# A nanobody against toxin Y4kP, swap by swap

The starting design was a nanobody (VHH) of 119 residues, modelled against the bacterial toxin Y4kP. It lay across a helical face of the target, with its third binding loop, CDR3, reaching onto the neighbouring strands.

Target sequence: MRVKWLRQALLDLDEIATYINADSPAIAAKVVVNIITAVSLLREQQGIGRAGRVPGTKELLVTGLPYIVPYRVKDETVQILRVYHTSRKWPNRL

Starting design: QLQLVESGGGLVQPGGSLRLSCEASGFTISGYTSYWYRQAPGKQRELVAFISARGISIYADSVKGRFTISRDNAKNTVYLQMNSLRPEDTAIYYCVTYPPEGDLLDEYWGKGTPVTVSS

Co-folded model of the target and the binder:
Amino acid sequence: MRVKWLRQALLDLDEIATYINADSPAIAAKVVVNIITAVSLLREQQGIGRAGRVPGTKELLVTGLPYIVPYRVKDETVQILRVYHTSRKWPNRL
Amino acid sequence: QLQLVESGGGLVQPGGSLRLSCEASGFTISGYTSYWYRQAPGKQRELVAFISARGISIYADSVKGRFTISRDNAKNTVYLQMNSLRPEDTAIYYCVTYPPEGDLLDEYWGKGTPVTVSS
């Protein structure tokens, strides 16, 4: 199944990378790579996320990292909606 | 028509250097994150380097200290400078970005440029 990203989800990833890179460039690289790798699993296993807090969405937990990737399956496409740190509050809408 | 054209690959001895280029046409590359991926025969594609829209450069551990990603906005081009090349760097190298067409962005891959590092 195709994976596509909302523009805001790519901006979230960029913000995460920038934030971590200020203190720990090596950690920033690992975090970005791990998030992208986790999202790539959805190409073949779109059901691995838990029920999302926004109706009609699922949430991918990035193993070993404090990040959640809300997504939905629509029009035979996995749509990546956002990338959030687990400790941040985020809206009930995406 | 949107295009990403990689160039600069080739055959090089261990310890050598190559500079890969990725020129974008039909869209402006500077407002978006750009990636270099590579794929060795029989292996999964792996991220090599990332340059954010804000110009932050990020590298996989396997290439850190040897590779440098950069962007020239005036030439609409992303570069990968590869120094101290090793046989394990042998792969097809792909430039990847997300052209701005609507709110739902698809990854756009170049055709790839092959790099071979051997004696």

All structures and changes in binding described here were computed, not measured. Residues are numbered sequentially along each chain, not by an antibody scheme.

On the helices, the binder's Tyr35, Leu47, Phe50 and Ile58 covered a nonpolar patch that included the target's Ala17, Ala29, Val32, Val33 and Ile36. The binder's Ser52 hydrogen-bonded to target Asp14. In CDR3, Tyr98 rested against target Trp5 and Leu10, Leu104 lay on the strands, and Leu105 paired its backbone with that of target Trp5. The binder's Asp61, Asp106 and Glu107 formed salt bridges with the target's Lys30, Arg2 and Arg43, respectively.

Each variant carried one or more swaps in the binder and was compared with its parent, the best design up to that point.

## The strand edge and the loops around target Asp14

The binder bearing Leu105Ile was predicted to engage the target about as tightly as the starting design. Isoleucine, an isomer of leucine, kept both the backbone hydrogen bond to target Trp5 and the packing against target Arg7 and Leu10. The binder's Tyr32 also picked up contacts with those last two residues, to no evident benefit. The starting design remained the parent.

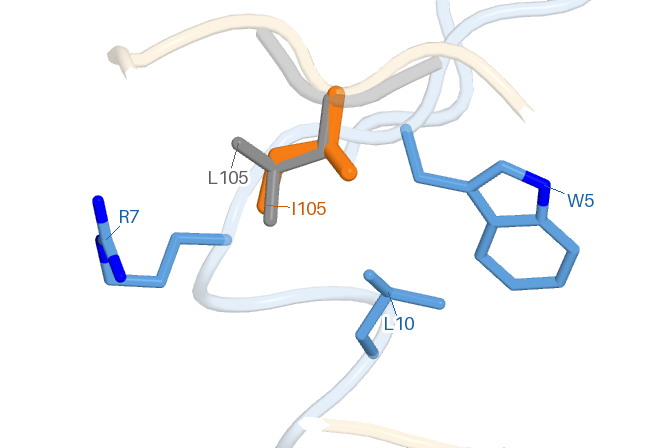
Leu105Ile beside target Trp5, Arg7 and Leu10, with the old side chain in gray, the new one in orange and the target's residues in blue. These views use one predicted model apiece and draw its polar contacts as dashes; the text follows the consensus of the predictions, so the two can differ.

The modelled interface for Thr33Leu + Ser52Thr + Ala53His + Asp103Ser was better than the parent's. Leu33 reached target Leu13 and Asp14, where threonine had only grazed the aspartate. Thr52 traded serine's hydrogen bond to Asp14 for packing, while His53 leaned on the same aspartate and bonded to it through both backbone and side chain. Position 103 stayed peripheral. Closer enclosure of Asp14 may explain the gain, though no single swap could be credited. This variant became the parent.

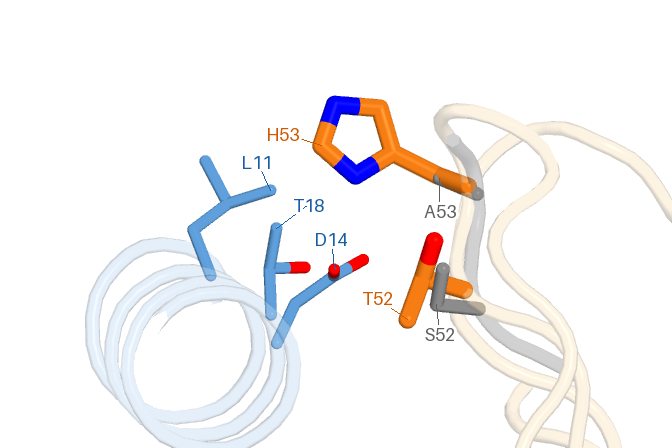
Ser52Thr and Ala53His beside target Leu11, Asp14 and Thr18.

The His53Ala variant was expected to bind about as well as its parent. Alanine gave up the ring's packing and hydrogen bond with target Asp14 but kept the bond made by the backbone. The ring therefore seemed to contribute less than its contacts suggested. With nothing gained, His53 stayed.

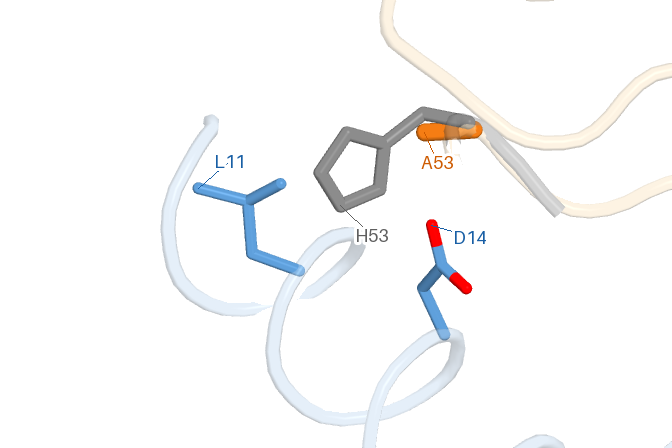
His53Ala beside target Leu11 and Asp14.

## The helical face and CDR3

With Tyr32Glu + His53Gly + Ile58Leu + Asp106Trp, the binder was predicted to hold the target about as tightly as the parent did. Glu32 replaced tyrosine's hydrogen bond and packing at target Arg7 with a salt bridge, and Gly53 kept the backbone bond to target Asp14. Leu58 shifted from target Ala17 and Asn21 toward Ala28, while Trp106 added contact with target Arg2. These changes may have been individually neutral or may have cancelled out. None was carried forward.

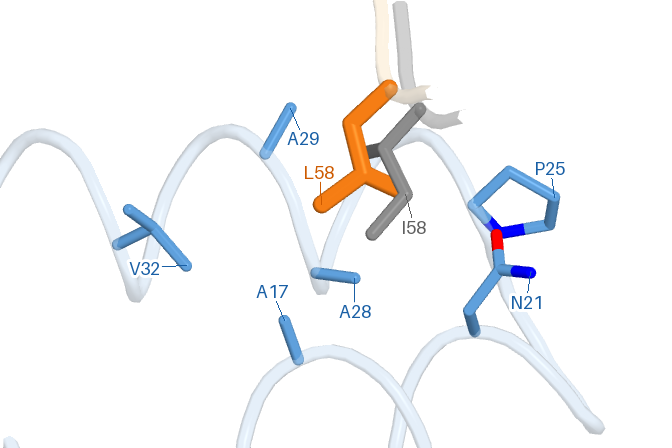
Ile58Leu among target Ala17, Asn21, Pro25, Ala28, Ala29 and Val32.

The computed interface for Tyr32Glu + Ile56Lys + Ser103Phe + Glu107Trp was far worse than the parent's. Trp107 gave up the salt bridge to target Arg43 and settled against target Leu10 and Ile36. Nearby, the binder's Leu104 left target Leu6 and Gln79, and Leu105 lost its backbone bond to target Trp5. Lys56 and Phe103 made little or no contact. A bulky new side chain plausibly displaced CDR3 from the strands, although the responsible swap was not isolated. The set was dropped.

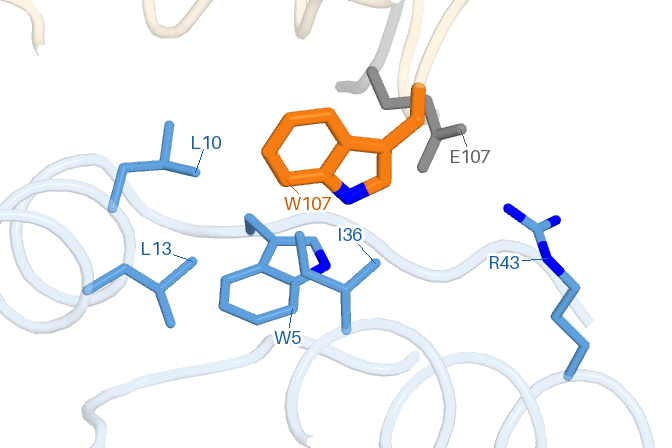
Glu107Trp with target Trp5, Leu10, Leu13, Ile36 and Arg43.

The Leu105Trp variant was expected to match the parent in binding. Despite its size, tryptophan preserved the backbone bond to target Trp5 and lay against target Arg7 and Leu10, as leucine had. The site apparently had room for a larger nonpolar group without rewarding it, and Leu105 was retained.

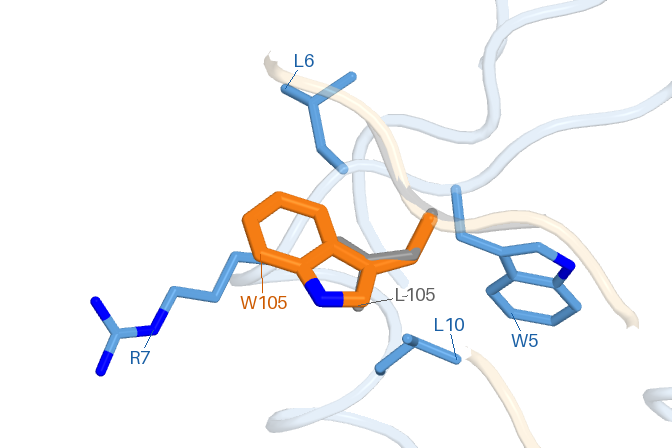
Leu105Trp beside target Trp5, Leu6, Arg7 and Leu10.

The binder bearing Tyr98Leu was predicted to engage the target far less tightly than the parent. Tyrosine had spanned target Trp5 and Leu10, whereas leucine reached only Leu10. Among other shifts, the binder's Tyr35 lost target Ile36, and its Arg45 came close to the like-charged target Arg43. Leucine is hydrophobic but shorter and not flat, so the loss suggested that reach and shape mattered here. The parent kept Tyr98.

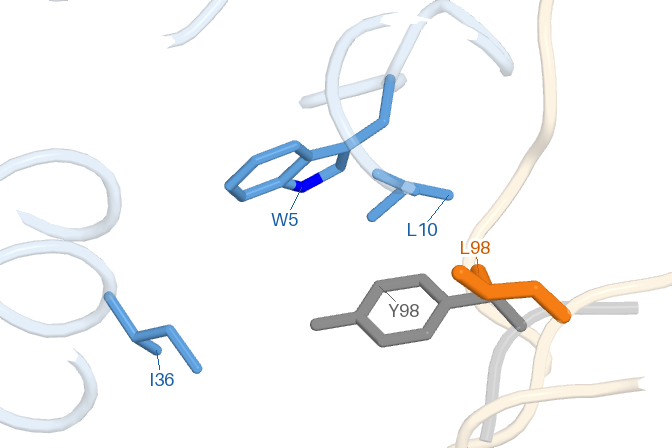
Tyr98Leu with target Trp5, Leu10 and Ile36.

For Thr52Ser + Ser57Pro + Tyr98Leu + Ser103Glu, the modelled interface was far worse than the parent's. Ser52 regained a hydrogen bond to target Asp14, while Pro57 and Glu103 had little to do with the target. Leu98 again covered only part of tyrosine's footprint, this time target Trp5, and the binder's Tyr35 again lost target Ile36. Since Tyr98Leu had been so costly alone, it was the likeliest cause. The parent was unchanged.

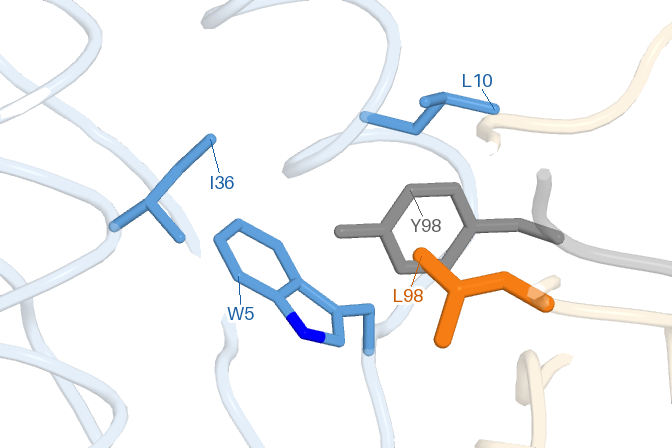
Tyr98Leu in the combined variant, with target Trp5, Leu10 and Ile36.

## Around target Asp14, Leu6 and Trp5

The His53Arg variant was expected to bind about as well as the parent. Arginine kept the backbone bond to target Asp14 and stretched to target Leu11, while the binder's Leu105 lost contact with target Arg7. A positive charge beside an aspartate might look attractive, but no salt bridge appeared in the model. His53 remained.

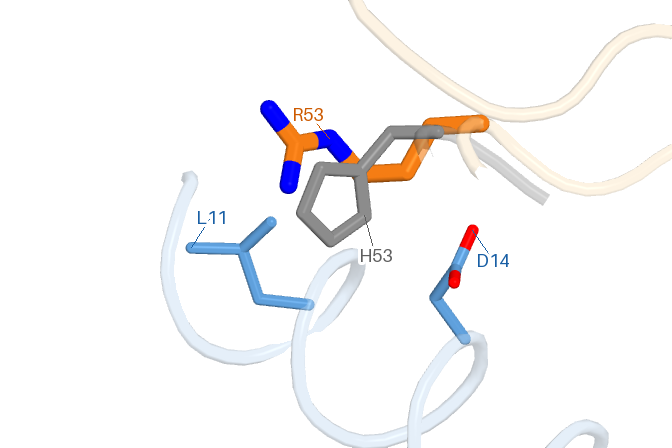
His53Arg beside target Leu11 and Asp14.

The binder carrying Leu33Ser + Thr52Ser + His53Ser + Leu105Ile was predicted to hold the target less tightly than the parent. Ser33 and Ser53 each hydrogen-bonded to target Asp14, but the three serines gave up the packing around target Leu13 and Asp14, and the backbone bond from position 53 disappeared. Ile105 kept leucine's contacts. Small polar side chains may have covered this helix too thinly, though a cost from Ile105 could not be excluded. The variant was set aside.

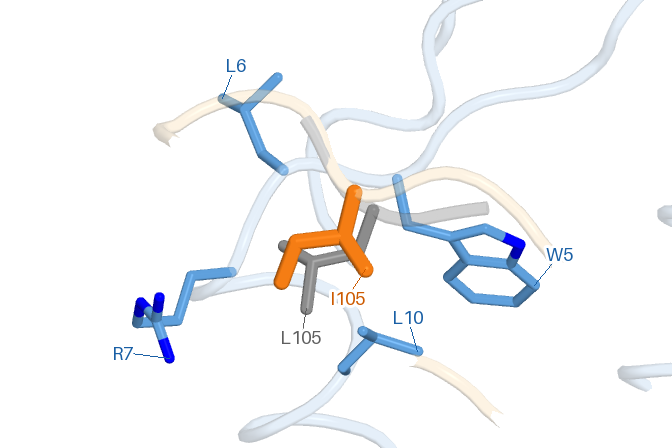
Leu105Ile in the combined variant, beside target Trp5, Leu6, Arg7 and Leu10.

The computed interface for Leu104Glu was far worse than the parent's. Glutamate still lay against target Lys4 and Leu6, but it lost target Gln79 and formed no salt bridge with the lysine. A carboxylate is costly to pull away from water without a partner, which could explain so large a penalty from so small a change in contacts. Leu104 was kept.

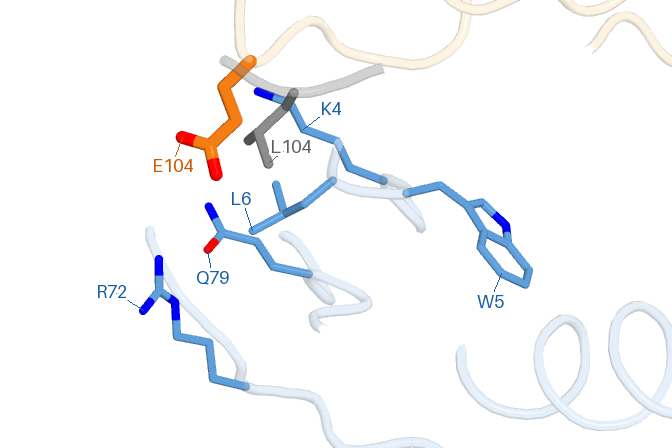
Leu104Glu with target Lys4, Trp5, Leu6, Arg72 and Gln79.

The Tyr98Glu variant was expected to bind far less tightly than the parent. It could not be placed reliably on the target, so its contacts could not be read. Presumably a charged, flexible side chain was a poor substitute for a ring lying against the target's nonpolar Trp5 and Leu10. The swap was discarded.

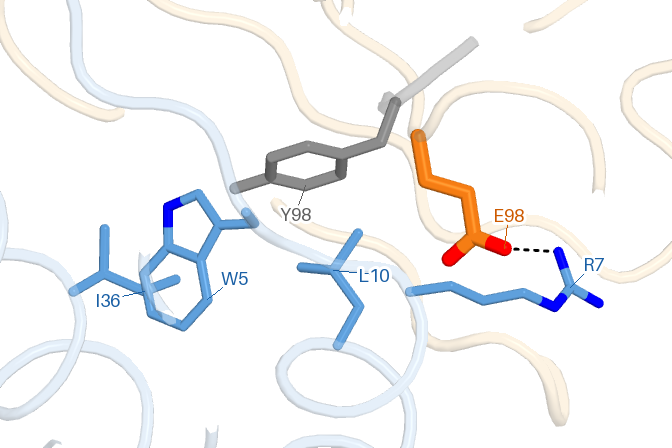
Tyr98Glu with target Trp5, Arg7, Leu10 and Ile36.

## CDR1 and CDR2 along the helices

The binder bearing Tyr59Arg was predicted to engage the target more tightly than the parent. Tyrosine had only brushed target Pro25 and Ala29, and arginine merely brushed Ala29. Elsewhere, the binder's Tyr32 gained packing against target Leu11, but the contacts at position 59 did not explain the improvement. This variant became the parent.

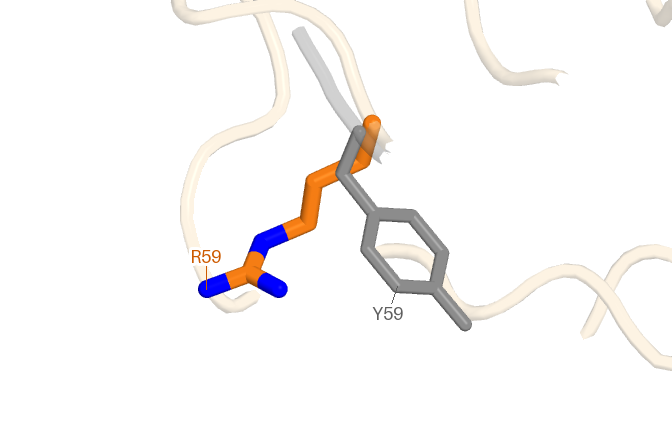
Tyr59Arg, with no target residue near enough to be drawn.

For Leu33Arg + Phe50Leu + Arg54Lys + Tyr98Thr, the modelled interface was far worse than that of the new parent. No dependable arrangement of the complex emerged. In the parent, Leu33 had covered target Leu13 and Asp14, Phe50 had covered target Ala17, Ala29 and Val32, and Tyr98 had met target Leu10, while Arg54 had no lasting contact. Losing Tyr98 might have been enough, but the other swaps could not be judged separately. None was kept.

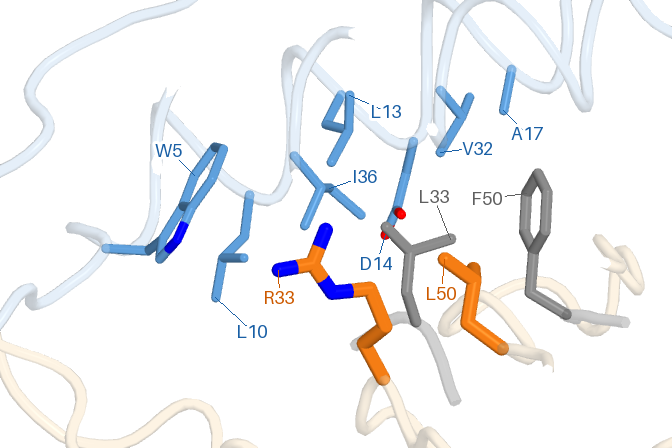
Leu33Arg and Phe50Leu with target Leu10, Leu13, Asp14, Ala17, Val32 and Ile36.

The His53Ala variant, now made alongside Arg59, was expected to bind about as well as the parent. Packing against target Asp14 was lost and the backbone hydrogen bond survived. This fitted the idea that position 53 worked largely through its main chain. The parent stood.

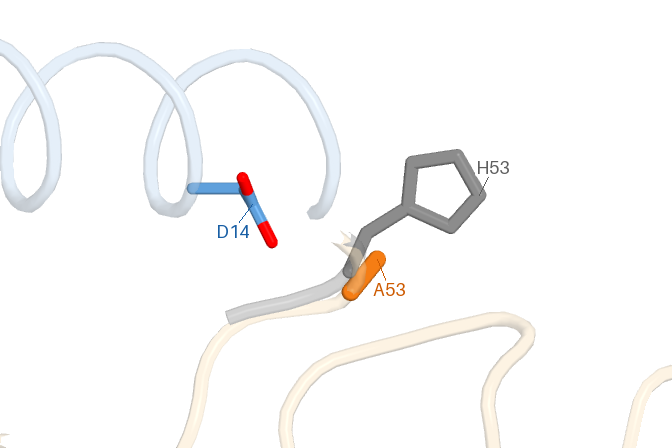
His53Ala beside target Asp14.

With Leu33Thr, the binder was predicted to hold the target more tightly than the parent. Threonine, the starting residue, gave up target Leu13 but now both packed against target Asp14 and hydrogen-bonded to it. Its hydroxyl and methyl groups may have suited that aspartate better with Thr52 and His53 nearby. Elsewhere, the binder's Asp61 gained target Ala26, while its Tyr32 and Tyr35 lost some packing. The swap was carried forward.

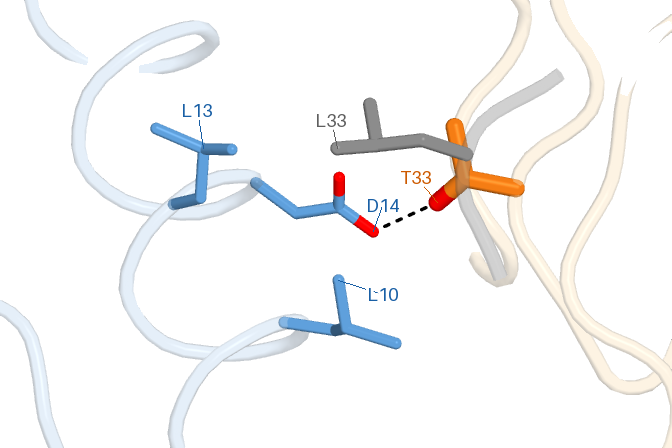
Leu33Thr beside target Leu10, Leu13 and Asp14.

## CDR3 and the rim of CDR2

The computed interface for Leu105Ile, made on this parent, was worse than the parent's. Isoleucine kept the backbone bond to target Trp5 and the packing against target Arg7 and Leu10, and the binder's Tyr35 and His53 even gained contacts, so the contacts did not account for the loss. The same swap had been neutral in the starting design, suggesting that its effect depended on the surrounding sequence. Leu105 stayed.

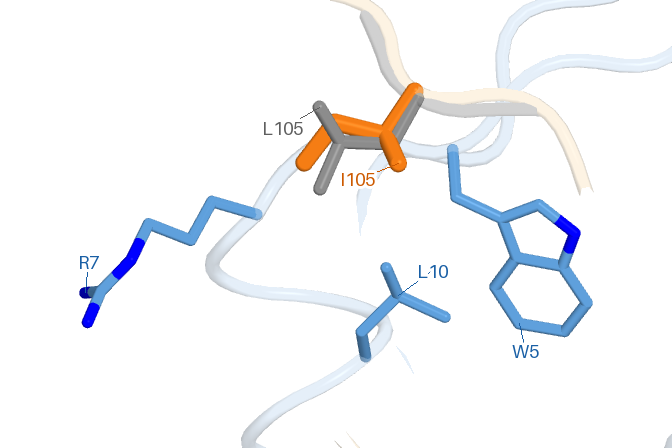
Leu105Ile beside target Trp5, Arg7 and Leu10.

The Arg59Tyr variant was expected to bind more tightly than the parent. Both residues only skimmed target Pro25 and Ala29. However, the binder's Leu47 gained packing against Ala29, and its His53 regained packing and a backbone bond with target Asp14. Arginine had been favored alongside Leu33, and tyrosine was now favored alongside Thr33, so any effect was probably indirect and dependent on context. This variant became the parent.

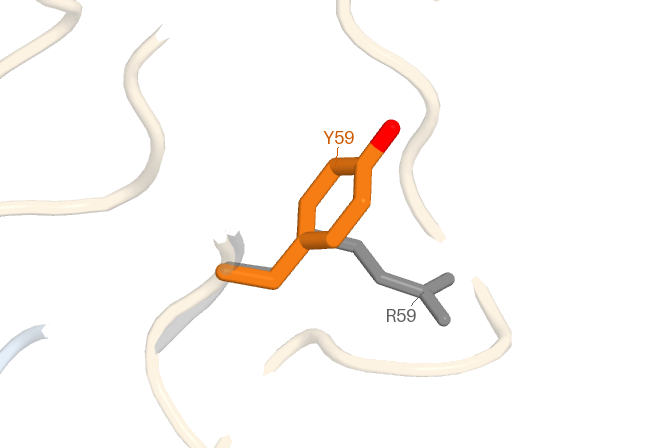
Arg59Tyr, with no target residue near enough to be drawn.

The binder bearing Tyr98Val was predicted to engage the target far less tightly than the parent. Its position on the target was too uncertain for contacts to be assigned. Valine is nonpolar but was probably too short to span target Trp5 and Leu10, in keeping with the leucine result. Tyr98 was retained.

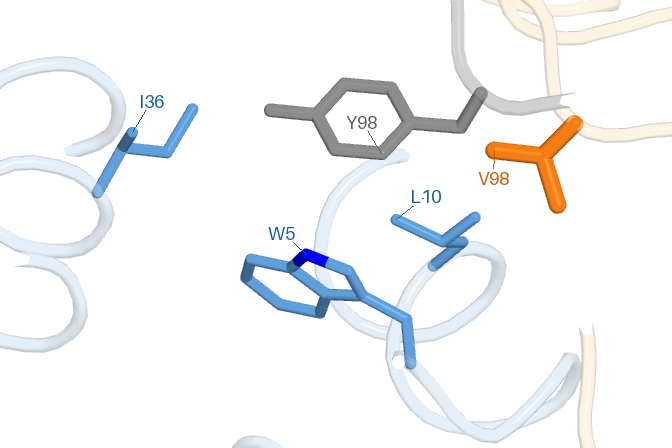
Tyr98Val with target Trp5, Leu10 and Ile36.

## The whole interface

The best design was the Arg59Tyr variant, whose predicted binding was far better than that of the start. Because positions 33 and 59 had returned to their original residues, it differed from the start only by Ser52Thr + Ala53His + Asp103Ser. Its interface was modelled with confidence.

Final design: QLQLVESGGGLVQPGGSLRLSCEASGFTISGYTSYWYRQAPGKQRELVAFITHRGISIYADSVKGRFTISRDNAKNTVYLQMNSLRPEDTAIYYCVTYPPEGSLLDEYWGKGTPVTVSS

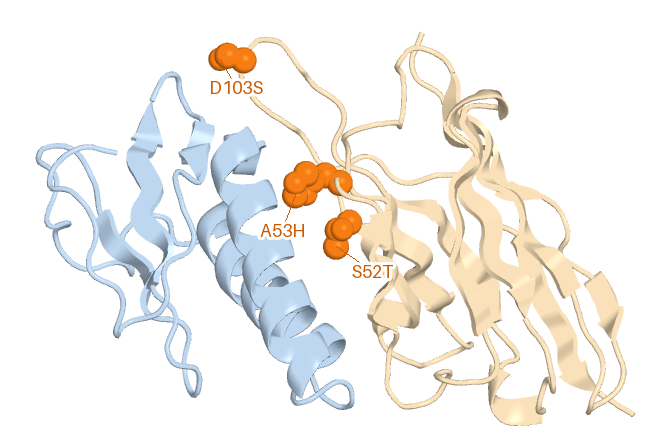
The final complex, with the target in pale blue, the binder in pale orange and the side chains that differ from the start as orange spheres.

The predictions spoke most clearly about CDR3. They favored tyrosine at binder position 98, lying across target Trp5 and Leu10. Smaller or charged replacements were very costly, and other aromatic residues went untested. They also favored leucine over glutamate at 104, against target Lys4, Leu6 and Gln79. At 105, where the backbone paired with target Trp5, leucine was the safest choice, with tryptophan tolerated and isoleucine neutral or worse.

Around target Asp14, the predictions favored packing combined with hydrogen bonding, as supplied by the binder's Thr33, Thr52 and His53. Position 53 accepted quite different side chains while its backbone bond persisted. The best design also kept Tyr35, Leu47, Phe50 and Ile58 over the target's nonpolar helical patch, and Glu107 paired with target Arg43, although none of these was tested alone.

On these predictions, a binder should avoid shrinking position 98, placing an acid at 98 or 104, and adopting combinations that lift CDR3 off the strands or strip the packing around target Asp14.